# Designing an Antibody Fv against a Bacterial Polymerase Beta Nucleotidyltransferase Domain-Containing Protein

The target is a polymerase beta nucleotidyltransferase domain-containing protein from Bacteria, and the binder is an antibody Fv. Residues are numbered sequentially along each chain as shown.

Target sequence: MTEIIPLKHYHFLGELVSLPFVEAVYLFGSRARGDHRERSDIDLAVFCPSASAQDWLQVLAIVEQADTLLTIDCVRLDAEPENSPLRAAIERDKKVLYER

Starting binder, heavy chain (VH) and light chain (VL): VH: EVQLQQSGAELVKPGASVKLSCKASGYTFAKLTLYWVKQRPGQGPEWIGEIRVRKGIIKFNEKFKSKATLTVDKSSSTAYIQLSSLTSEDSAVYYCSSEEFSEDDTELKEYWGQGTTLTVSS VL: DVVMTQTPKFLLVSAGDRVTITCKASQSVLDFLAWYQQKPGQSPKLLIYYAENRMTGVPDRFTGSGYGTDFTFTISAVQAEDLAVYFCQQKLPVSFTFGGGTKLEIK

Here is the predicted structure of the unmutated complex.
């Protein structure tokens, strides 16, 4: 079994993908690379280029209220500069949780 | 292993309220998300709502928002559903359920209570 | 709300037959779909999650497939112990809608 399947079981992922402006959700960081510890953060990158600031607050609220005890670090991928080191790391390591 | 034990059958009159319980054992209650499901004979089940115990977050199916109240008592590891203004349409079996990951692997585990039969009769 | 239309409502089959049950969603639920078995007088039991993943201990004869709106549940060779009602559930919040169920009886 992969760590992707357990993450999909959390309701927060279903809540994120239910938002009409969310186009993709990726896992990155140690869990995506497979070198994480059991208590490692969940690192998510959300691609939502049409989202308003109000829409992004909905994403943050879902993450804050999530049905997991783990910390979720949530990055807005489309807001990252195209050449940023973070964006490059995400593209290198990402696993697809959702794509429209 | 988690066990969910529900309260006994209820026979109530229309217009009354009733409070059903679901006691969890064998796991840390604060880590649970508890779901409530209504099932009428010959019909598909209906998801009523959930409570995320640690954070106190409650989510509802909109259909049940004015009918049901979800609460917990952490000291007794017990979740409650209160159903108000009862009608014959509320006669059903009510289940509590929970799902979790095992801590040491990626295995999904699910738990169901035995169900509580509610009969609303004039 | 997402409406789940489950067919057929009733099946009467012989042991060893192949059974196929379908659920159609009124809008895409991606792969967020579960299949349950409920034997007479028992609580529901989750068999398959995320459209195709069997729960631990579920026999290989039970399979699921589909994505988006069209989902299929198959029992490849029905056994007497499979007498139950089967239903799907879409797992996108907030309604988590169930199908109406398929009652399976064995001659």

Every structure here is computed, and every change in binding is a model's estimate for that variant; nothing has been measured.

1. The mutation is light-chain F96Y. In the starting design, the incumbent at this point, F96 sits in CDR-L3 and lays its aromatic ring against the target's H11. Verdict: a binder predicted to be equivalent, so the incumbent stays as it is. The new Y96 still packs against H11. Tyrosine keeps the ring and adds only a hydroxyl, which probably explains why so little changes.

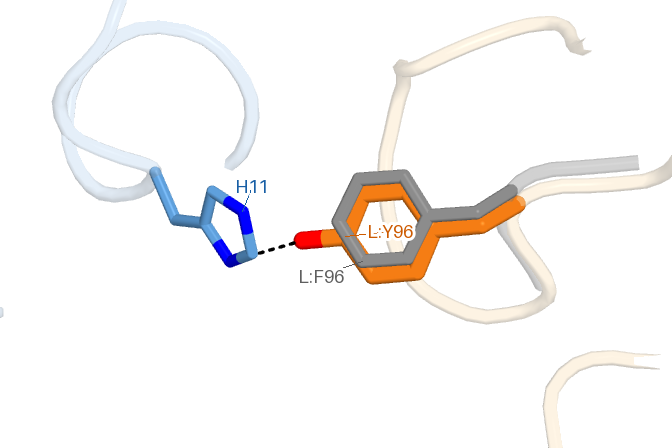
Light-chain F96Y beside target residue H11, with the old side chain in gray, the new one in orange and the target in blue. Only one of the repeated predictions is pictured each time, with dashes for its possible hydrogen bonds; the text counts only contacts that most of the models share.

2. This design combines heavy-chain E103Y + heavy-chain D105P + light-chain L92I. In the incumbent, E103 in CDR-H3 lies near the target's E38, a residue of the same negative charge. D105, two positions along the same loop, has no steady partner, and L92 in CDR-L3 rests on G14. If the three mutations are made together, binding to the target is predicted to be comparable, and none is carried forward. The modelled contacts do shift: Y103 packs on E38, R39, L69 and L70, P105 reaches L7, Y10 and R31, and I92 makes only light contact with G14, V17 and S18. The contacts alone do not explain why these additions bring no predicted gain.

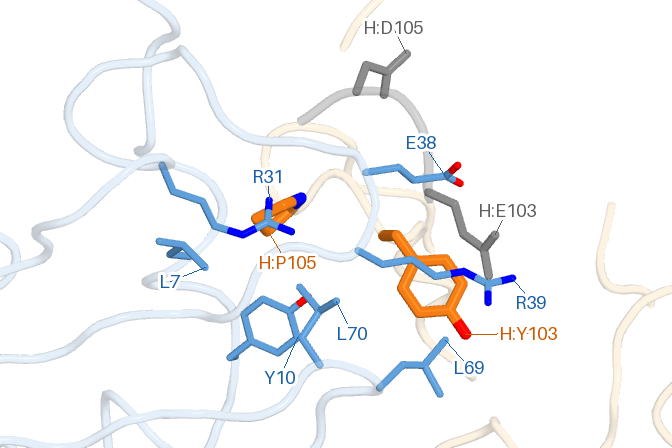
Heavy-chain E103Y and D105P near target residues L7, Y10, R31, E38, R39, L69 and L70, with the old binder laid onto the new pose.

3. Here the mutations are heavy-chain E99I + light-chain Y50R + light-chain L92Y. E99 in CDR-H3 hydrogen-bonds to the target's H9 and packs on it. Y50 in CDR-L2 packs on K8 and H9 and hydrogen-bonds to their backbone, while L92 contacts G14. If tested, this design is expected to come out far behind the incumbent, which is retained. The model does not place the new side chains reliably, so no new contacts can be read. One plausible contributor is charge, since Y50R brings a positive side chain toward the positive K8, but the three mutations cannot be separated.

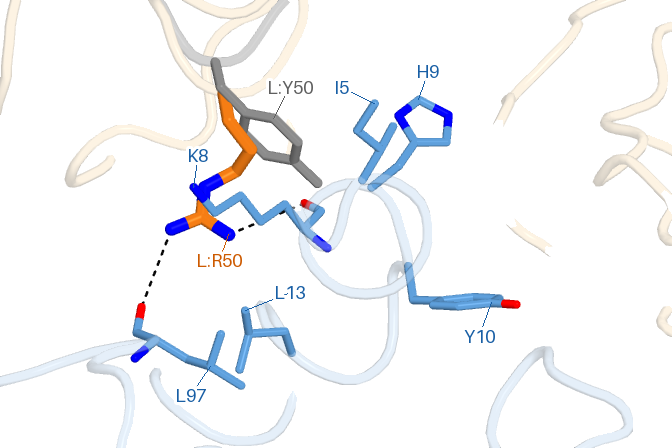
Light-chain Y50R near target residues I5, K8, H9, Y10, L13 and L97.

4. The pair is heavy-chain D105P + light-chain P93Y. D105 has no steady target contact in the incumbent, whereas P93, in CDR-L3, packs on G14 and E15. When both mutations are introduced, the complex with the target is predicted to be weaker, and the incumbent stands. The variant's pose is too uncertain to say what either new residue touches. The much larger tyrosine may fit poorly where a compact proline sat, though this pair does not show which mutation is responsible.

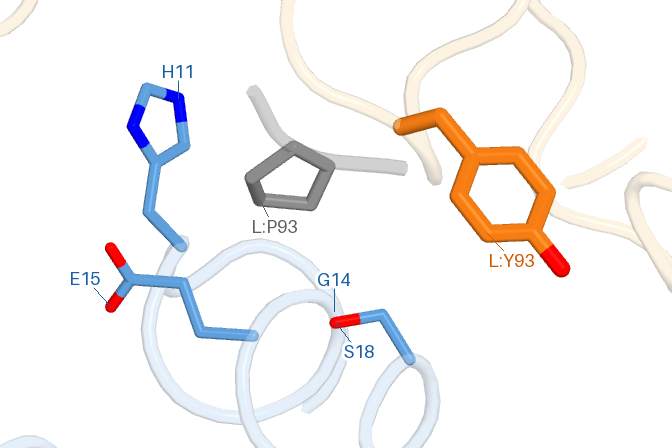
Light-chain P93Y near target residues H11, G14, E15 and S18.

5. A single mutation, heavy-chain E107I, replaces a charged residue of CDR-H3 with a hydrophobic one. E107 makes no steady contact with the target. So, the E107I variant versus the incumbent: they are predicted to bind the same, and the mutation is not kept. I107 finds no steady partner either, which fits a neutral result. Elsewhere in the model, the salt bridge between heavy-chain K59 and the target's E15 disappears, without a visible net cost.

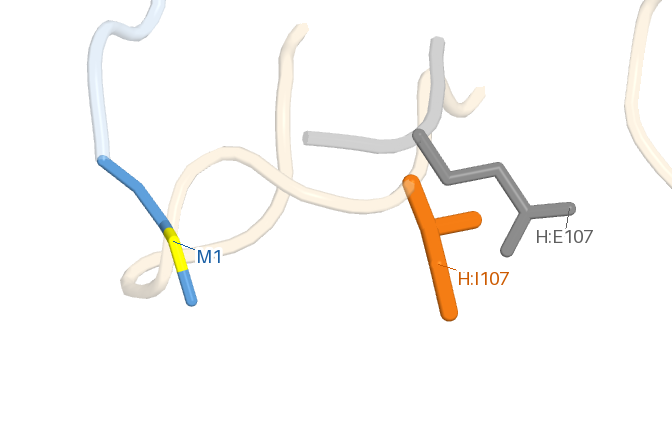
Heavy-chain E107I, drawn with target residue M1.

6. This design carries light-chain Y50R + light-chain N53Q + light-chain F96L. Y50 supplies the contacts to K8 and H9 described above, N53 in the same CDR-L2 loop only grazes the target's I5, and F96 packs on H11. Taken together, the three mutations appear to disfavor binding strongly in the prediction, and the incumbent is unchanged. No trustworthy pose emerges for the new side chains. The arginine at position 50 would again face the like-charged K8, which may contribute, but losing the aromatic ring at position 96 could matter too.

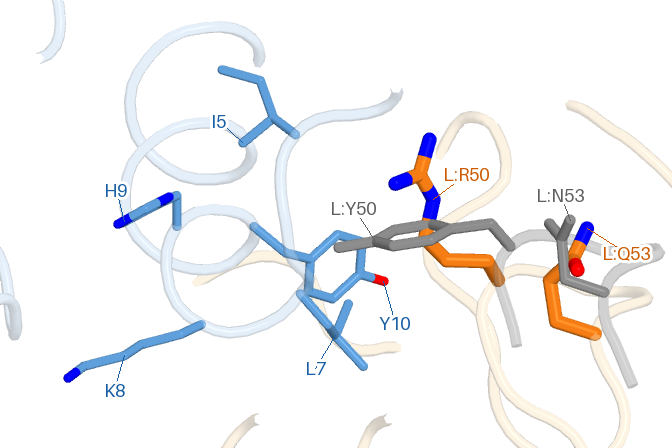
Light-chain Y50R and N53Q near target residues I5, L7, K8, H9 and Y10.

7. Two conservative mutations are paired: heavy-chain I57V + light-chain L92I. I57 in CDR-H2 packs on the target's Q65, and L92 packs on G14. Verdict: an equivalent binder, by prediction, so neither mutation is carried forward. V57 still packs on Q65, while I92 makes slight contacts with G14, V17 and S18. Both replacements remain hydrophobic and similar in size, which probably accounts for the small effect.

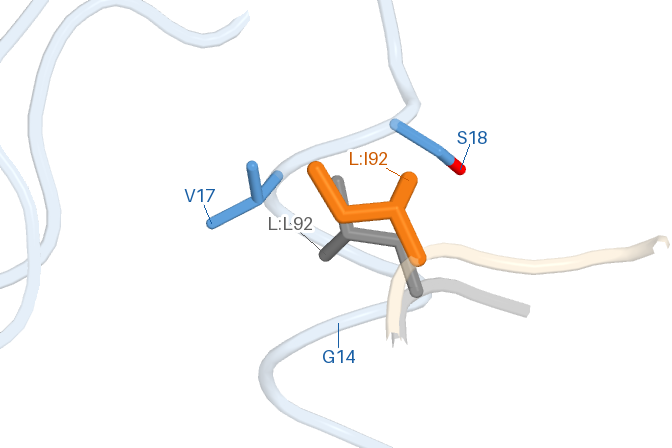
Light-chain L92I near target residues G14, V17 and S18.

8. The mutations are heavy-chain E103Y + heavy-chain D105P + light-chain F96Y. As before, the incumbent has E103 near the like-charged E38, D105 without a steady partner, and F96 against H11. If this design is made, binding to the target is predicted to be better. It becomes the new incumbent, and all three mutations are carried forward. Y103 packs on E38, R39, L69 and L70, and P105 on L7, Y10, R31 and L70, while Y96 touches H11 only lightly. Heavy-chain T33 also gains a hydrogen bond to D67, and heavy-chain E99 gains one to H11, although the K59 salt bridge with E15 is lost. Replacing a negative side chain near E38 with an aromatic one is a reasonable partial explanation. The credit belongs to the combination, however, because F96Y alone was neutral and the two heavy-chain mutations were neutral alongside L92I.

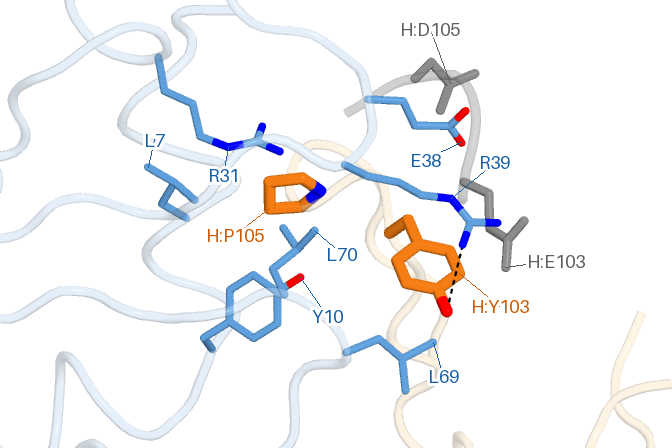
Heavy-chain D105P and E103Y near target residues L7, Y10, R31, E38, R39, L69 and L70, with the old binder laid onto the new pose.

9. Light-chain P93Y is now tried alone on the new incumbent, where P93 packs on G14 and E15. If tested, it is expected to come out behind the incumbent, which is kept. Y93 packs on S18 instead, and the contacts with G14 and E15 are gone. The bulkier side chain probably cannot settle where the proline did. Since nothing else changes, this predicted loss can be assigned to P93Y itself.

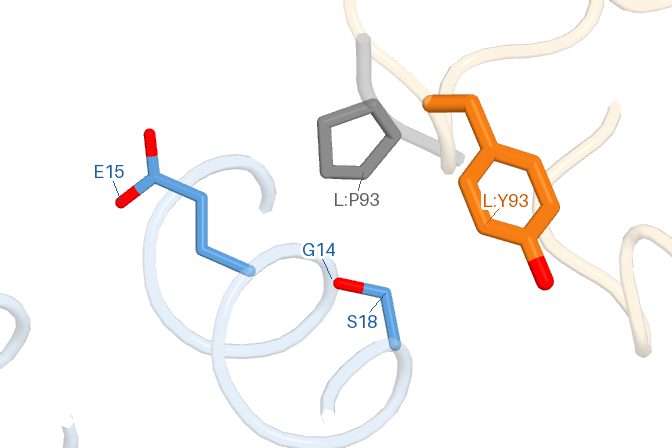
Light-chain P93Y near target residues G14, E15 and S18.

10. The only mutation is light-chain Y50I. In the incumbent, Y50 hydrogen-bonds to the backbone of K8 and packs on that residue. When Y50I is introduced, the complex with the target is predicted to be much tighter, and the isoleucine is carried into the new incumbent. I50 gives up the hydrogen bond but packs on both I5 and K8. Around it, light-chain F32 now packs on K8 and Y96 packs on H11, while heavy-chain E99 bonds to H9 rather than H11. The likely reason is hydrophobic: isoleucine suits a surface that includes I5.

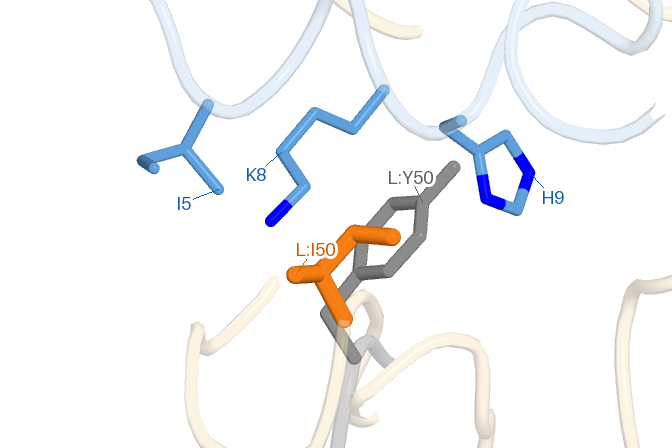
Light-chain Y50I near target residues I5, K8 and H9.

11. Two CDR-H3 mutations come together, heavy-chain F101L + heavy-chain E107I. F101 packs on the target's Y10, and E107 has no steady contact. So, the F101L + E107I variant versus the incumbent: the variant is predicted to bind tighter, and both mutations are carried forward. L101 turns to D67, T68 and L69, and the backbone of I107 hydrogen-bonds to H9. Heavy-chain T106 also packs on P6. A smaller hydrophobic side chain at position 101 may suit the area around L69 better. Neither mutation can be credited separately, and E107I alone was neutral in the original design.

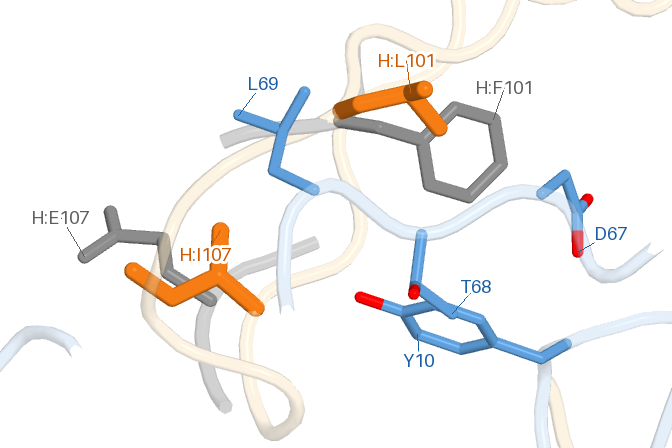
Heavy-chain F101L and E107I near target residues Y10, D67, T68 and L69.

12. This design joins heavy-chain S102T + light-chain K91Y. S102 in CDR-H3 brushes Y10 and L69, and K91 in CDR-L3 brushes H11. Taken together, the mutations appear to disfavor binding in the prediction, so the incumbent remains. T102 touches only L69, and lightly, while Y91 shifts its slight contact to K8. The backbone of heavy-chain P105 gains a hydrogen bond to H9, but light-chain F32 loses K8 and P93 loses both G14 and E15. Those losses from neighboring light-chain residues may explain the decline, though the pair leaves open which mutation causes them.

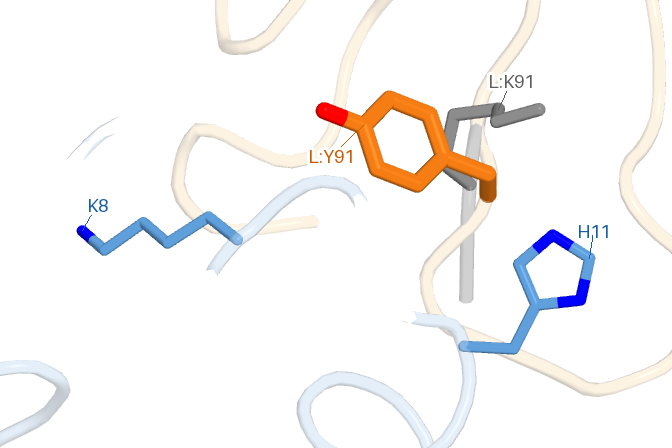
Light-chain K91Y near target residues K8 and H11.

13. Light-chain I50Y restores the original tyrosine in the present incumbent, where I50 packs on I5 and K8. Verdict: a severely impaired binder, by prediction, and isoleucine stays. Y50 regains its hydrogen bond to the backbone of K8 and packs on that residue, but contact with I5 disappears, as does the packing of light-chain F32 on K8. New hydrogen bonds to H11 from heavy-chain Y35 and E99 do not make up the difference, and heavy-chain E50 loses its own bond to H11. The lost hydrophobic contact with I5 is again the simplest explanation.

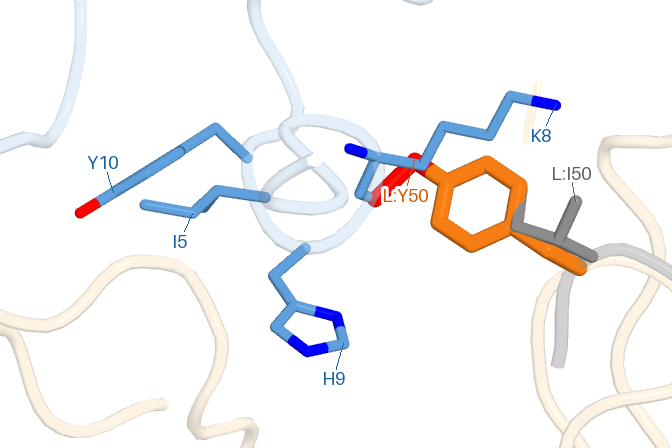
Light-chain I50Y near target residues I5, K8, H9 and Y10.

14. Light-chain K91Y is introduced alone. K91 makes only slight contact with H11 in the incumbent. If K91Y is made, binding to the target is predicted to be poorer, and K91 is retained. Y91 lightly touches K8, P105 again gains its backbone hydrogen bond to H9, and F32 no longer packs on K8. That last loss is a plausible cause. The result shows that K91Y is costly by itself in the model, while the effect of S102T remains unknown.

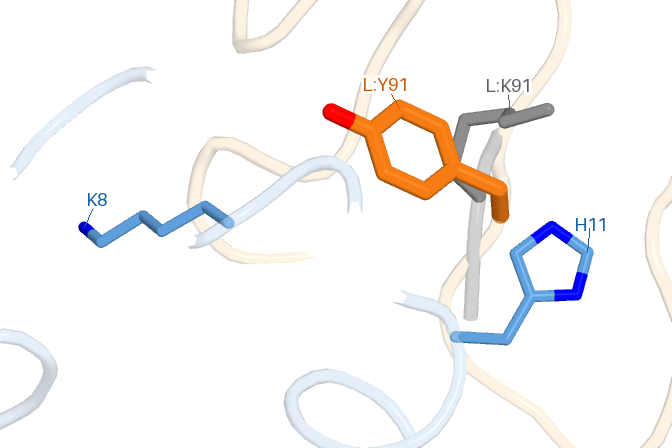
Light-chain K91Y near target residues K8 and H11.

15. Heavy-chain R52G removes an entire side chain from CDR-H2. R52 forms a salt bridge with the target's E15, hydrogen-bonds to the backbone of Q65 and packs on D67. If tested, this design is expected to come out behind the incumbent, so R52 stays. G52 keeps only a faint contact with D67, and heavy-chain K59 also loses its hydrogen bond to Q65. Glycine has no charged side chain with which to replace the salt bridge, a likely reason for the loss.

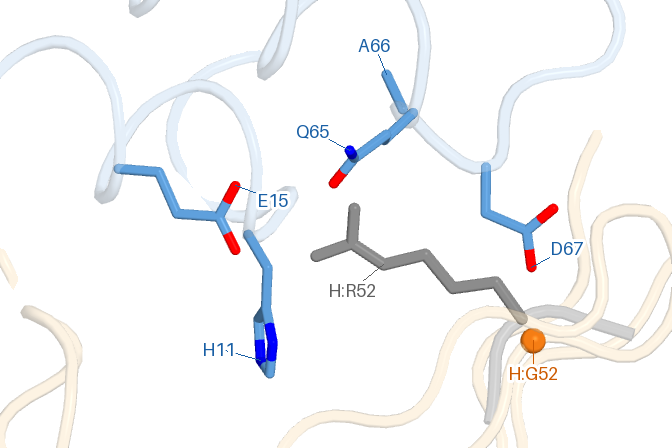
Heavy-chain R52G near target residues H11, E15, Q65, A66 and D67.

16. The mutations are heavy-chain V53I + heavy-chain I57V + light-chain I50Y. V53 has no steady target contact, I57 packs on Q65, and I50 packs on I5 and K8. When all three are introduced, the complex with the target is predicted to be much weaker, and the incumbent is unchanged. I53 still has no steady partner and V57 still packs on Q65. Y50 bonds to the backbone of K8 and packs on K8 and H9, but not on I5. I50Y gave a large predicted loss alone, so it probably accounts for much of this one; the other two mutations are not isolated.

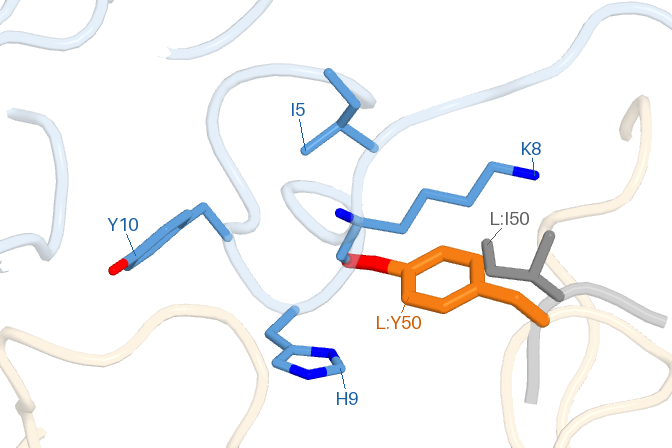
Light-chain I50Y near target residues I5, K8, H9 and Y10.

17. This design combines heavy-chain K31N + light-chain I50Y + light-chain K91Y. K31 in CDR-H1 packs on L69, I50 on I5 and K8, and K91 brushes H11. So, this triple variant versus the incumbent: it is predicted to bind far more weakly, and nothing is carried forward. N31 barely reaches L69, Y50 packs on K8 alone, and Y91 skims K8 and H11. The salt bridge between light-chain D31 and K8 is also lost. Both light-chain mutations were harmful singly, which probably explains much of the result, while the share due to K31N is unknown.

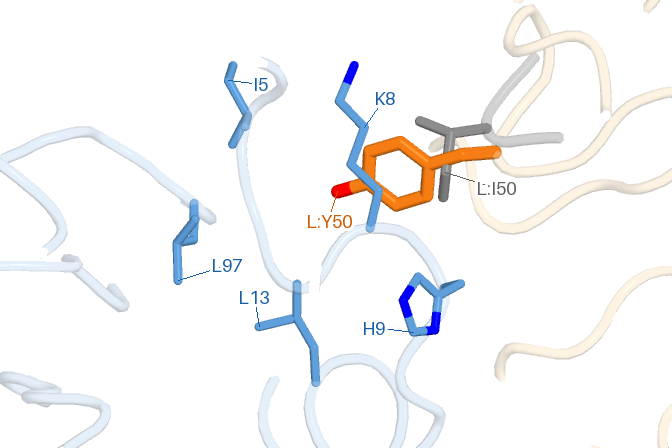
Light-chain I50Y near target residues I5, K8, H9, L13 and L97.

The best design overall is the incumbent reached with F101L + E107I. Relative to the start it carries heavy-chain F101L, E103Y, D105P and E107I, and light-chain Y50I and F96Y, and its binding is predicted to be far better.

Final binder, heavy chain and light chain: VH: EVQLQQSGAELVKPGASVKLSCKASGYTFAKLTLYWVKQRPGQGPEWIGEIRVRKGIIKFNEKFKSKATLTVDKSSSTAYIQLSSLTSEDSAVYYCSSEELSYDPTILKEYWGQGTTLTVSS VL: DVVMTQTPKFLLVSAGDRVTITCKASQSVLDFLAWYQQKPGQSPKLLIYIAENRMTGVPDRFTGSGYGTDFTFTISAVQAEDLAVYFCQQKLPVSYTFGGGTKLEIK

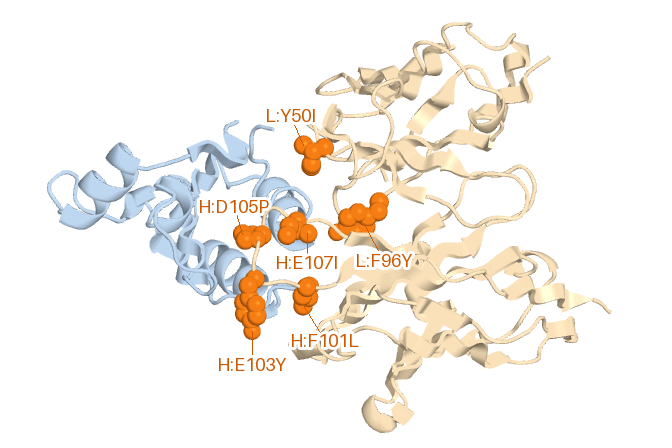
The whole final complex, with the target in pale blue, the binder in pale orange, and the side chains that differ from the start shown as orange spheres.

What does this target want from a binder? The predictions speak most clearly at light-chain position 50, where they favor a compact hydrophobic residue against I5 and K8. Isoleucine outperforms tyrosine there in both directions of exchange, even though tyrosine gains a hydrogen bond. Arginine appeared only in poor combinations, so a positive charge beside K8 is best treated as a risk, not a proven fault.

Nearby in CDR-L3, the predictions favor keeping proline at position 93, against G14 and E15, and lysine at 91; tyrosine is costly at either. Position 96 accepts phenylalanine or tyrosine against H11, whereas leucine was seen only in a failed combination.

On the heavy chain, R52 merits protection because its positive side chain pairs with E15, and glycine there is unfavorable. K59 can also pair with E15, but it was never mutated. Position 57 seems to tolerate either isoleucine or valine against Q65.

In CDR-H3, the favored set is leucine at 101, tyrosine at 103, proline at 105 and isoleucine at 107, which together cover L7, H9, R31, E38, R39 and the stretch from D67 to L70. These residues earned their places in groups, so their separate contributions remain uncertain. The practical counsel is to place hydrophobic or aromatic side chains near I5, H11 and L69, to set positive charge against E15, and to avoid bulk at light-chain position 93 and negative charge near E38, the last being an inference from combined mutations.